Side-chain edits in a nanobody against a bacterial UPF0102 protein

The nanobody covered a patch of the bacterial UPF0102 protein UW68_C0042G0005 where a helix lay beside a strand, mixing charged and hydrophobic side chains. Structures and effects on binding all came from a predictive model, and none was measured.

Target sequence: MKKDNKVTGNRGEMLAVEYLQKKGYKIEERNFRTRFGELDIVCWDGQILVFVEVKTKIGHDFGDPEEMVDKRKLSQVKRMGEAYLQSTYKDTPCRVDVVAVVLEKNGDVERLEHYEAVY

Starting nanobody, numbered sequentially along the chain: QVQLQESGGGLVQPGGSLRLSCAASGSISNILYMGWYRQAPGKQREQVATIFSSGTIFYADSVKGRFTISRDNAKNTVYLQMNSLKPEDTAVYYCNAFYFENRNVVRKSWGQGTQVTVSS

In silico complex, binder last:
């Protein structure tokens, strides 16, 4: 039980980071804390600053990206991202993405789906 | 598509060693990571070791220090060197790969499995 949780618990975000890097994104921050909460991943897709929320789901069915992370959470991520921009990257285009890590019932990672520009 | 072929399983005495191999073919440039899982009779499949295309490596606690995963990029083959084998390592060992099905989706492919038996 605990060994399966250790393997699964760290793999979602690590998989997301490896996925983004392989895709050519440049990782800027991980688990960046703000007064409004935590940004899971901050990265660059070319000249666009991307704030990535990593979501883990169990099962075979996907809803819309908004069903994976509620609208309040997505709005919070956008505000944290905008605050991040004010100090360093003024006027930089930005967006919010979701990386969904889909698990089988036994906790194994089945697949990863990336939803760009969800907010 | 990525196809995986495992080899190297067998019967070994406690304390012995085996090296498993997993050769990948097909759309191999799209592989994000490869790794090994194992499943003992009556147990759920568990992760053993993973090597990402970046070179990042992960090991399950139960095998850390005894097993080593490595990759030969020229042969598109991943190896699992298993040392100091114990009866509890007895299982079918499966190679897997995560690869880009398209730009935004990564999915898993599995090999057929190779039996490792450590007799007490």
């Amino acid at each position: 039980m605990k060994k399966d949780n250790k393997v699964t618990g760290n793999r979602g975000e690590m998989l997301a980071v490896e996925y983004l890097q392989k895709k050519g994104y440049k990782i800027e921050e991980r688990n960046f804390r703000t007064r409004f909460g935590e940004l899971d991943i901050v990265c660059w897709d070319g000249q666009i600053l991307v704030f990535v929320e990593v979501k883990t789901k169990i099962g075979h069915d996907f809803g819309d990206p908004e069903e994976m992370v509620d609208k309040r959470k997505l709005s919070q991520v956008k505000r944290m991202g905008e605050a991040y921009l004010q100090s360093t990257y003024k006027d930089t285009p930005c967006r919010v993405d979701v990386v969904a890590v889909v698990l089988e019932k036994n906790g194994d990672v089945e697949r990863l789906e990336h939803y760009e520009a969800v907010y | 598509q990525v196809q995986l072929q495992e080899s190297g399983g067998g019967l070994v005495q406690p304390g012995g060693s085996l090296r498993l191999s997993c050769a990948a073919s097909g759309s191999i440039s799209n592989i994000l990571y490869m790794g090994w899982y194992r499943q003992a009779p009556g147990k759920q499949r568990e992760q053993v070791a993973t090597i990402f295309s970046s070179g990042t490596i992960f090991y399950a606690d139960s095998v850390k220090g005894r097993f080593t995963i490595s990759r030969d990029n020229a042969k598109n083959t991943v190896y699992l060197q298993m040392n100091s084998l114990k009866p509890e390592d007895t299982a079918v060992y499966y190679c897997n790969a995560f690869y880009f099905e398209n730009r935004n989706v990564v999915r898993k492919s599995w090999g057929q499995g190779t039996q490792v038996t450590v007799s007490s």

The binder's CDR1 and CDR2 loops faced the target helix around Leu15, Glu18, Tyr19 and Lys22. CDR3 also reached this helix and paired its backbone with the target's Glu110, Leu112 and His114. Each mutant was made from, and compared with, the best design so far, called the template. All edited positions belonged to the binder.

Mutant 1. Phe100→Asn, in CDR3, was predicted to bind worse. The phenyl ring had rested against the target's Tyr19 and Lys22, and the model could not place the mutant reliably. A small amide was probably a poor partner for an aromatic ring and the hydrocarbon stem of lysine.

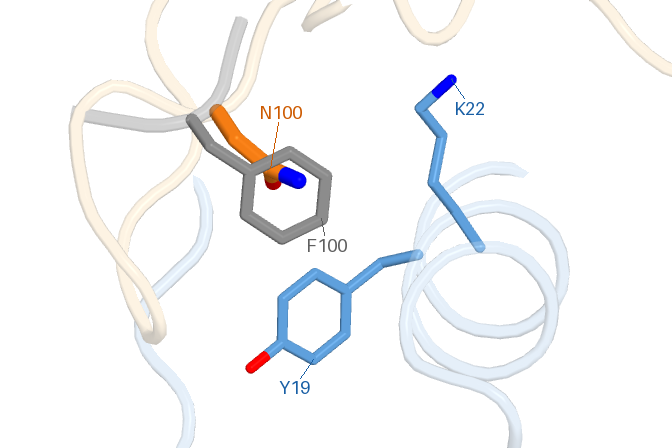
Phe100→Asn beside Tyr19 and Lys22, with the old side chain gray, the new one orange and target residues blue. These views use one predicted model apiece and draw its polar contacts as dashes; the text follows the consensus of the predictions, so the two can differ.

Mutant 2. Ser53→Asn in CDR2 with Arg103→His in CDR3 scored far below the template. Ser53 had only grazed the target's Lys22, while Arg103 had hydrogen-bonded through its backbone to the target's Lys23, despite their like charges. The mutant's position was uncertain, and these contacts did not explain the loss.

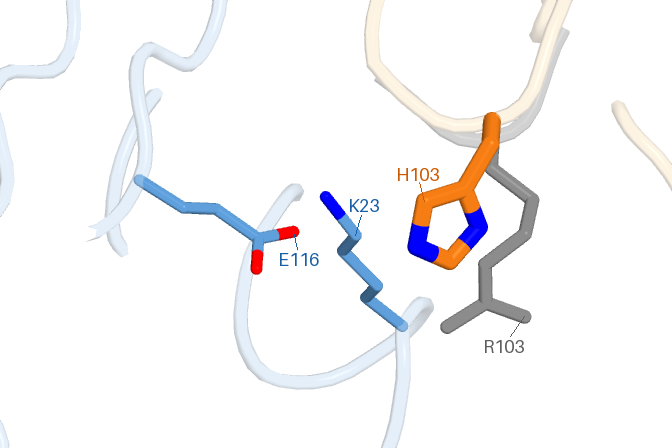
Arg103→His with target Lys23 and Glu116.

Mutant 3. Phe100→Ala with Arg103→Pro was strongly disfavored by the calculation, which found no dependable binding arrangement. Alanine removed the ring that had met the target's Tyr19 and Lys22. Proline, which restricts the backbone and lacks an amide hydrogen, may have disturbed the bond to target Lys23.

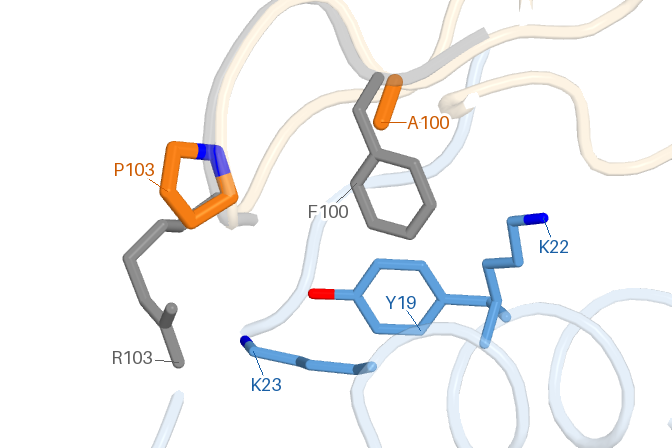
Arg103→Pro and Phe100→Ala with target Tyr19, Lys22 and Lys23.

Mutant 4. With Phe52→His in CDR2 and Val106→Ile in CDR3, predicted affinity was much lower. Phe52 had lain against the target's Glu18, and Val106 had touched Tyr19 while pairing with the Leu112 backbone. No clear pose emerged, but added polarity at 52 or crowding at 106 could have been responsible.

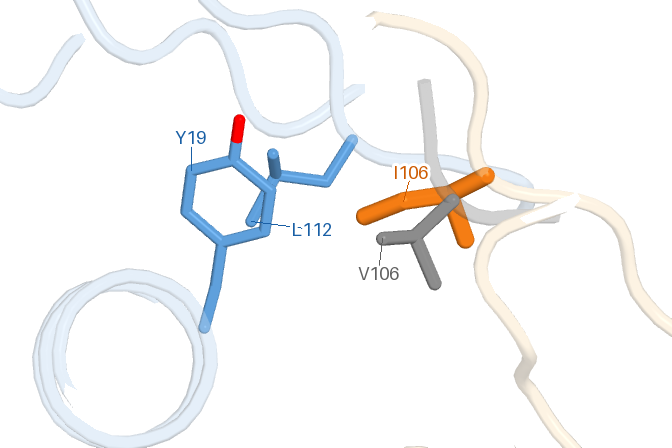
Val106→Ile, laid onto the template's pose, with target Tyr19 and Leu112.

Mutant 5. Leu32→Tyr in CDR1 with Ser54→Asp in CDR2 was far less likely to bind, by the model, and could not be placed with confidence. Tyrosine may have been too bulky for leucine's place among the target's Glu18, Tyr19 and Lys22. Aspartate put a negative charge where serine had hydrogen-bonded to Glu18, inviting repulsion.

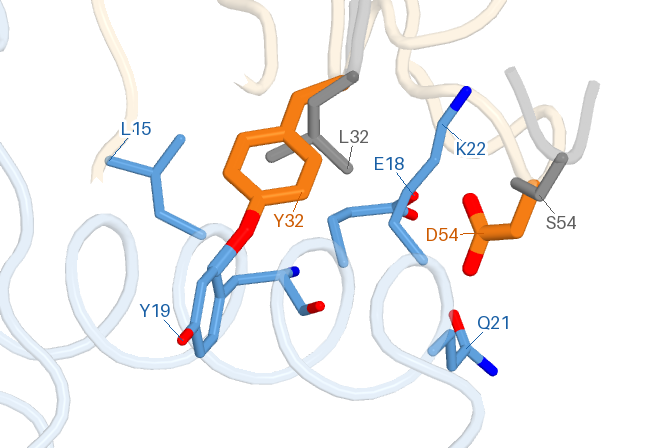
Leu32→Tyr and Ser54→Asp with target Leu15, Glu18, Tyr19, Gln21 and Lys22.

Mutant 6. Ser53→Val with Ser54→Leu scored below the template and had no well-defined pose. Ser53 had made little contact, so the likelier cost was losing the Ser54 hydroxyl, which had bonded to the target's Glu18. A leucine side chain cannot donate a hydrogen bond.

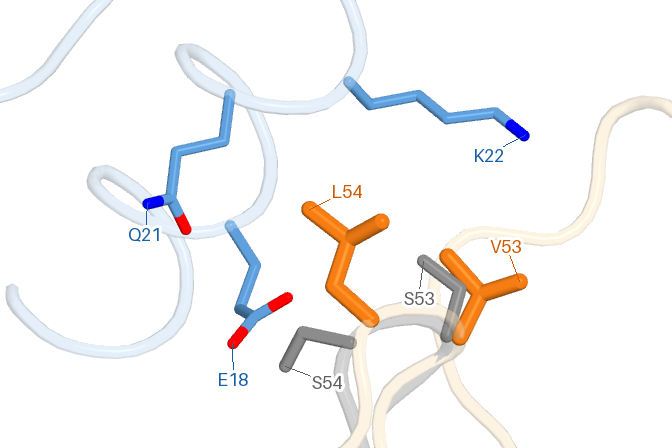
Ser54→Leu and Ser53→Val with target Glu18, Gln21 and Lys22.

Mutant 7. Val105→Ile, in CDR3, was predicted to bind better and became the template. Valine had packed against the target's Glu113, whereas isoleucine only brushed Leu112 and Glu113. The binder's Asn104, however, gained a hydrogen bond to target Glu116, suggesting that the benefit came from a small adjustment of the loop.

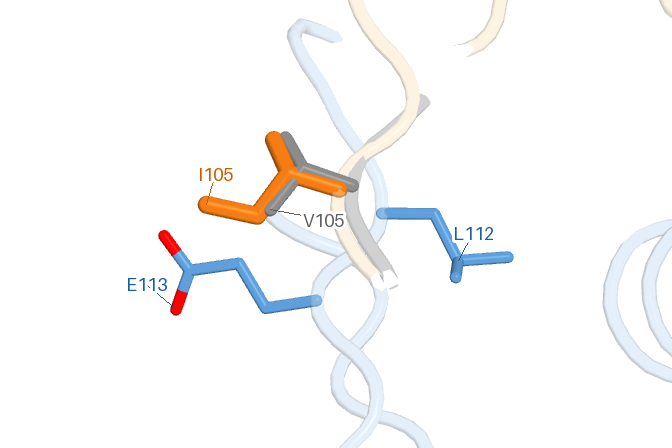
Val105→Ile with target Leu112 and Glu113.

Mutant 8. Phe52→Leu scored far below the new template. Phenylalanine had covered the target's Leu15 and Glu18, but leucine reached only Glu18. The binder's Ser53 gained hydrogen bonding to Glu18 and its Arg45 to target Asn106, while its Thr56 lost Glu18 and Asn104 lost Glu116. Hydrophobicity alone apparently could not replace the ring's shape.

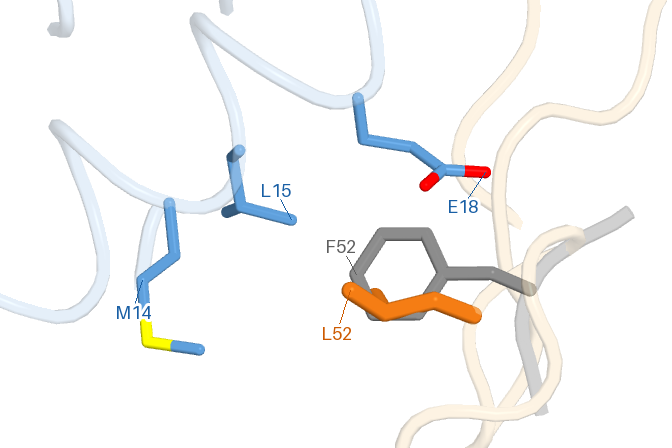
Phe52→Leu with target Met14, Leu15 and Glu18.

Mutant 9. For Phe52→Tyr with Ser54→Asn, predicted affinity was far lower and the pose unresolved. Tyrosine added a hydroxyl to the ring beside the target's Leu15, and asparagine enlarged a hydrogen-bond partner of Glu18. Either may have fitted poorly against the helix.

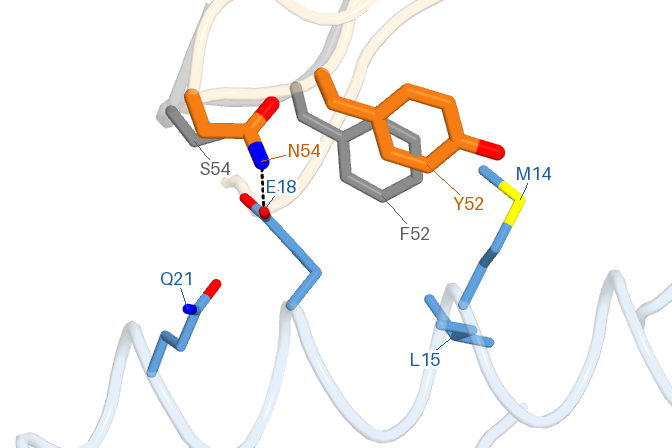
Phe52→Tyr and Ser54→Asn with target Met14, Leu15, Glu18 and Gln21.

Mutant 10. The calculation heavily disfavored Leu32→Met with Phe98→Tyr and gave no trustworthy pose. Phe98, in CDR3, had sat among the target's Leu15, Val109, Arg111 and Leu112, a largely hydrophobic setting where a hydroxyl might be costly to bury. Methionine also removed the branched shape that had met the helix at position 32.

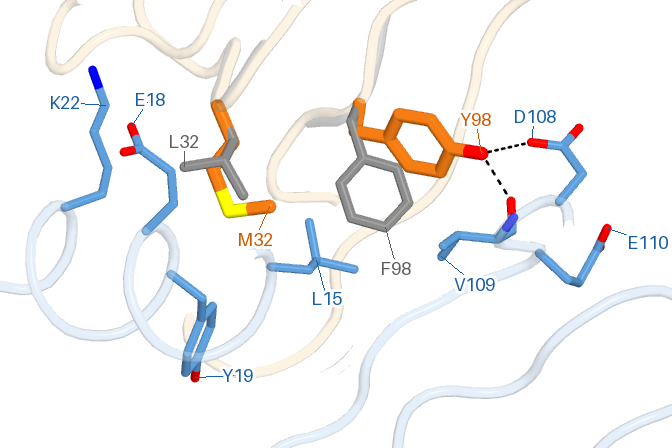
Phe98→Tyr and Leu32→Met with target Leu15, Glu18, Tyr19, Lys22 and Val109.

Mutant 11. Phe58→Asp in CDR2 with Phe100→Gln was predicted to bind much worse. Phe58 had made no lasting contact, and aspartate scarcely reached the target's Arg11. Glutamine only skimmed target Tyr19, where phenylalanine had covered Tyr19, Lys22 and Lys23. That lost packing probably outweighed a new salt bridge from binder Lys108 to target Glu104.

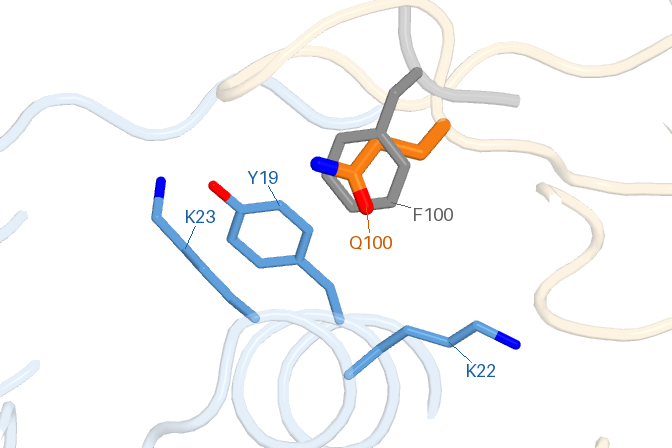
Phe100→Gln with target Tyr19, Lys22 and Lys23.

Mutant 12. Phe52→Met with Arg103→Tyr was much less likely to bind, by the model, and its placement was unreliable. Methionine replaced the flat ring on the target's Leu15 and Glu18 with a flexible chain. Tyrosine could not keep the salt bridge that Arg103 made to target Glu116 in this template.

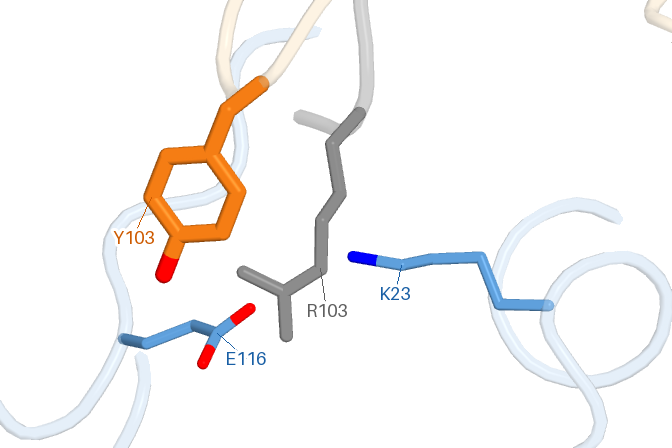
Arg103→Tyr, laid onto the template's pose, with target Lys23 and Glu116.

Mutant 13. Leu32→Thr with Phe58→Leu scored well below the template, without a credible pose. Since Phe58 had no regular partner, suspicion fell on threonine, which is shorter and more polar than the leucine lodged among the target's Glu18, Tyr19 and Lys22.

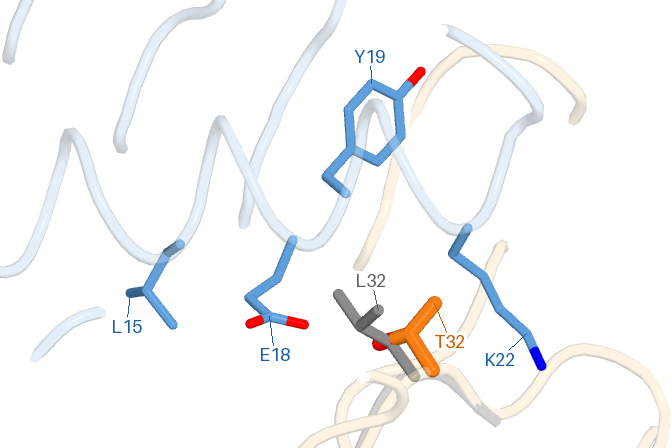
Leu32→Thr with target Leu15, Glu18, Tyr19 and Lys22.

Mutant 14. Phe58→Glu with Arg107→Ser in CDR3 was favored by the calculation, and both edits were carried forward. Glutamate, longer than the aspartate tried earlier, formed a salt bridge with the target's Arg11 and packed against Met14. Serine replaced a positive charge near target Arg111 with a hydrogen bond to it, and binder Glu101 gained a salt bridge to that arginine. Either edit could have helped by better matching the charges.

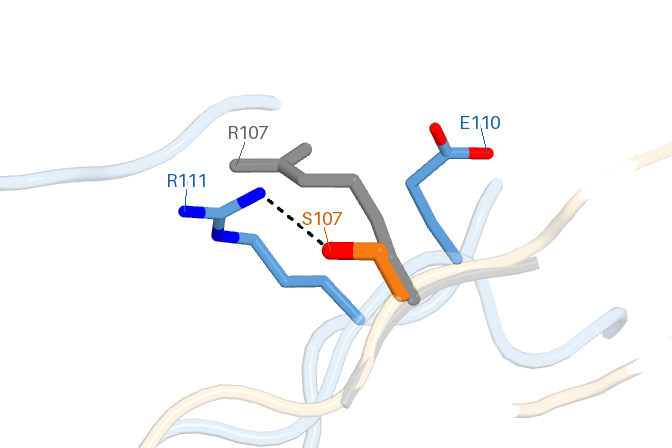
Arg107→Ser with target Glu110 and Arg111.

Mutant 15. With Leu32→Ile and Val106→Ala, predicted affinity was higher, and this became the template. Isoleucine kept leucine's partners on the helix. Alanine gave up packing on the target's Leu112 but retained the backbone pairing and contact with Tyr19. The binder's Ser29 gained a backbone hydrogen bond to target Lys22 and its Tyr33 reached target Val109, although Ser107 lost its bond to Arg111. The loops may have settled more snugly.

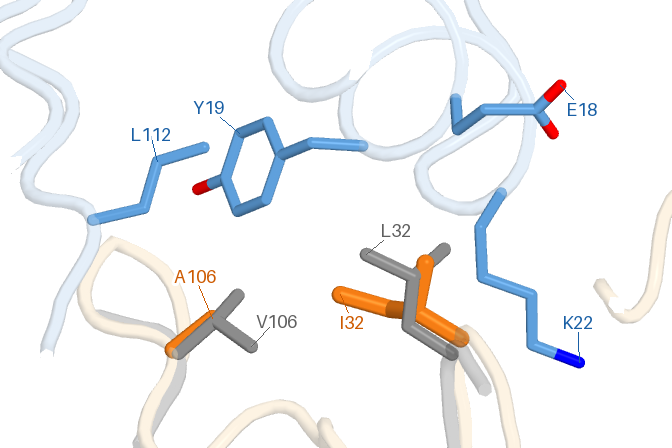
Leu32→Ile and Val106→Ala with target Glu18, Tyr19, Lys22 and Leu112.

Mutant 16. Phe100→Met with Ser107→Arg scored about level with the template and was not kept. Methionine preserved the packing on the target's Tyr19, Lys22 and Lys23, suggesting that a large nonpolar side chain could serve without being aromatic. Both serine and arginine at 107 touched the target only lightly.

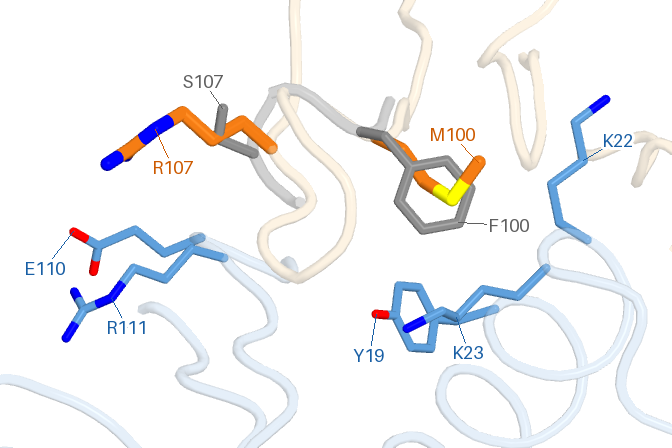
Phe100→Met and Ser107→Arg with target Tyr19, Lys22, Lys23, Glu110 and Arg111.

Mutant 17. Phe100→Ala with Ala106→Val was predicted to bind far worse. Valine regained packing on the target's Leu112, but alanine at 100 lost hold of Tyr19, Lys22 and Lys23, and binder Thr56 lost its bond to Glu18. Earlier templates had accommodated Val106, so removing the ring was the more probable cause.

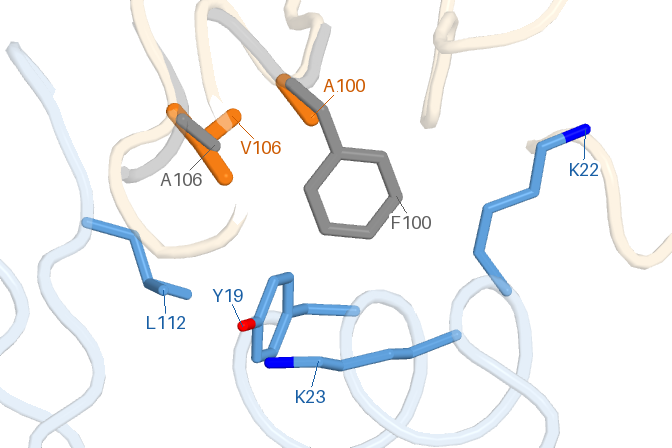
Ala106→Val and Phe100→Ala with target Tyr19, Lys22, Lys23 and Leu112.

The best design was mutant 15, which carried Leu32→Ile, Phe58→Glu, Val105→Ile, Val106→Ala and Arg107→Ser. It scored far above the starting nanobody, and its interface was predicted with confidence.

Final sequence: QVQLQESGGGLVQPGGSLRLSCAASGSISNIIYMGWYRQAPGKQREQVATIFSSGTIEYADSVKGRFTISRDNAKNTVYLQMNSLKPEDTAVYYCNAFYFENRNIASKSWGQGTQVTVSS

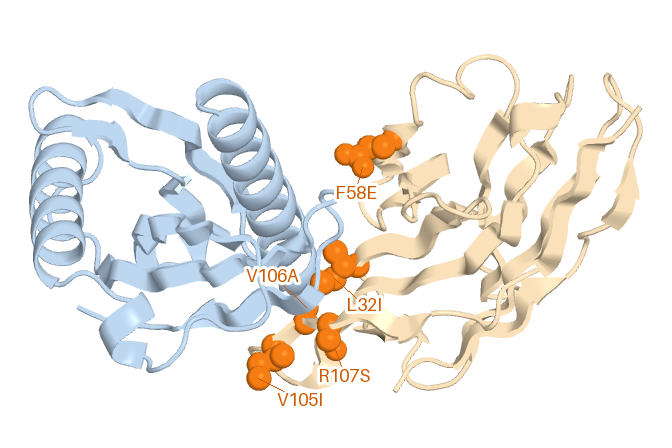
The final complex, with the target pale blue, the binder pale orange and side chains that differ from the start as orange spheres.

Against the target helix, the predictions favored nonpolar side chains of particular shapes: isoleucine or leucine at binder position 32, phenylalanine at 52, and phenylalanine or perhaps methionine at 100. Phe98 covered the target's Val109 and Leu112. Along the strand, the preferred CDR3 had Ile105 and a small residue at 106, with backbone bonds to target Leu112 and His114. Around this packing, the binder's Ser54 and Thr56 offered hydroxyls to Glu18, its Glu58 paired with Arg11, and its Arg103 with Glu116. Position 107 appeared more tolerant.

The predictions argued most directly against a small or polar residue at 100 and against leucine at 52. Other replacements of Phe52, and any of Ser54, Phe98 or Arg103, were also disfavored, though these were tried only alongside a second edit.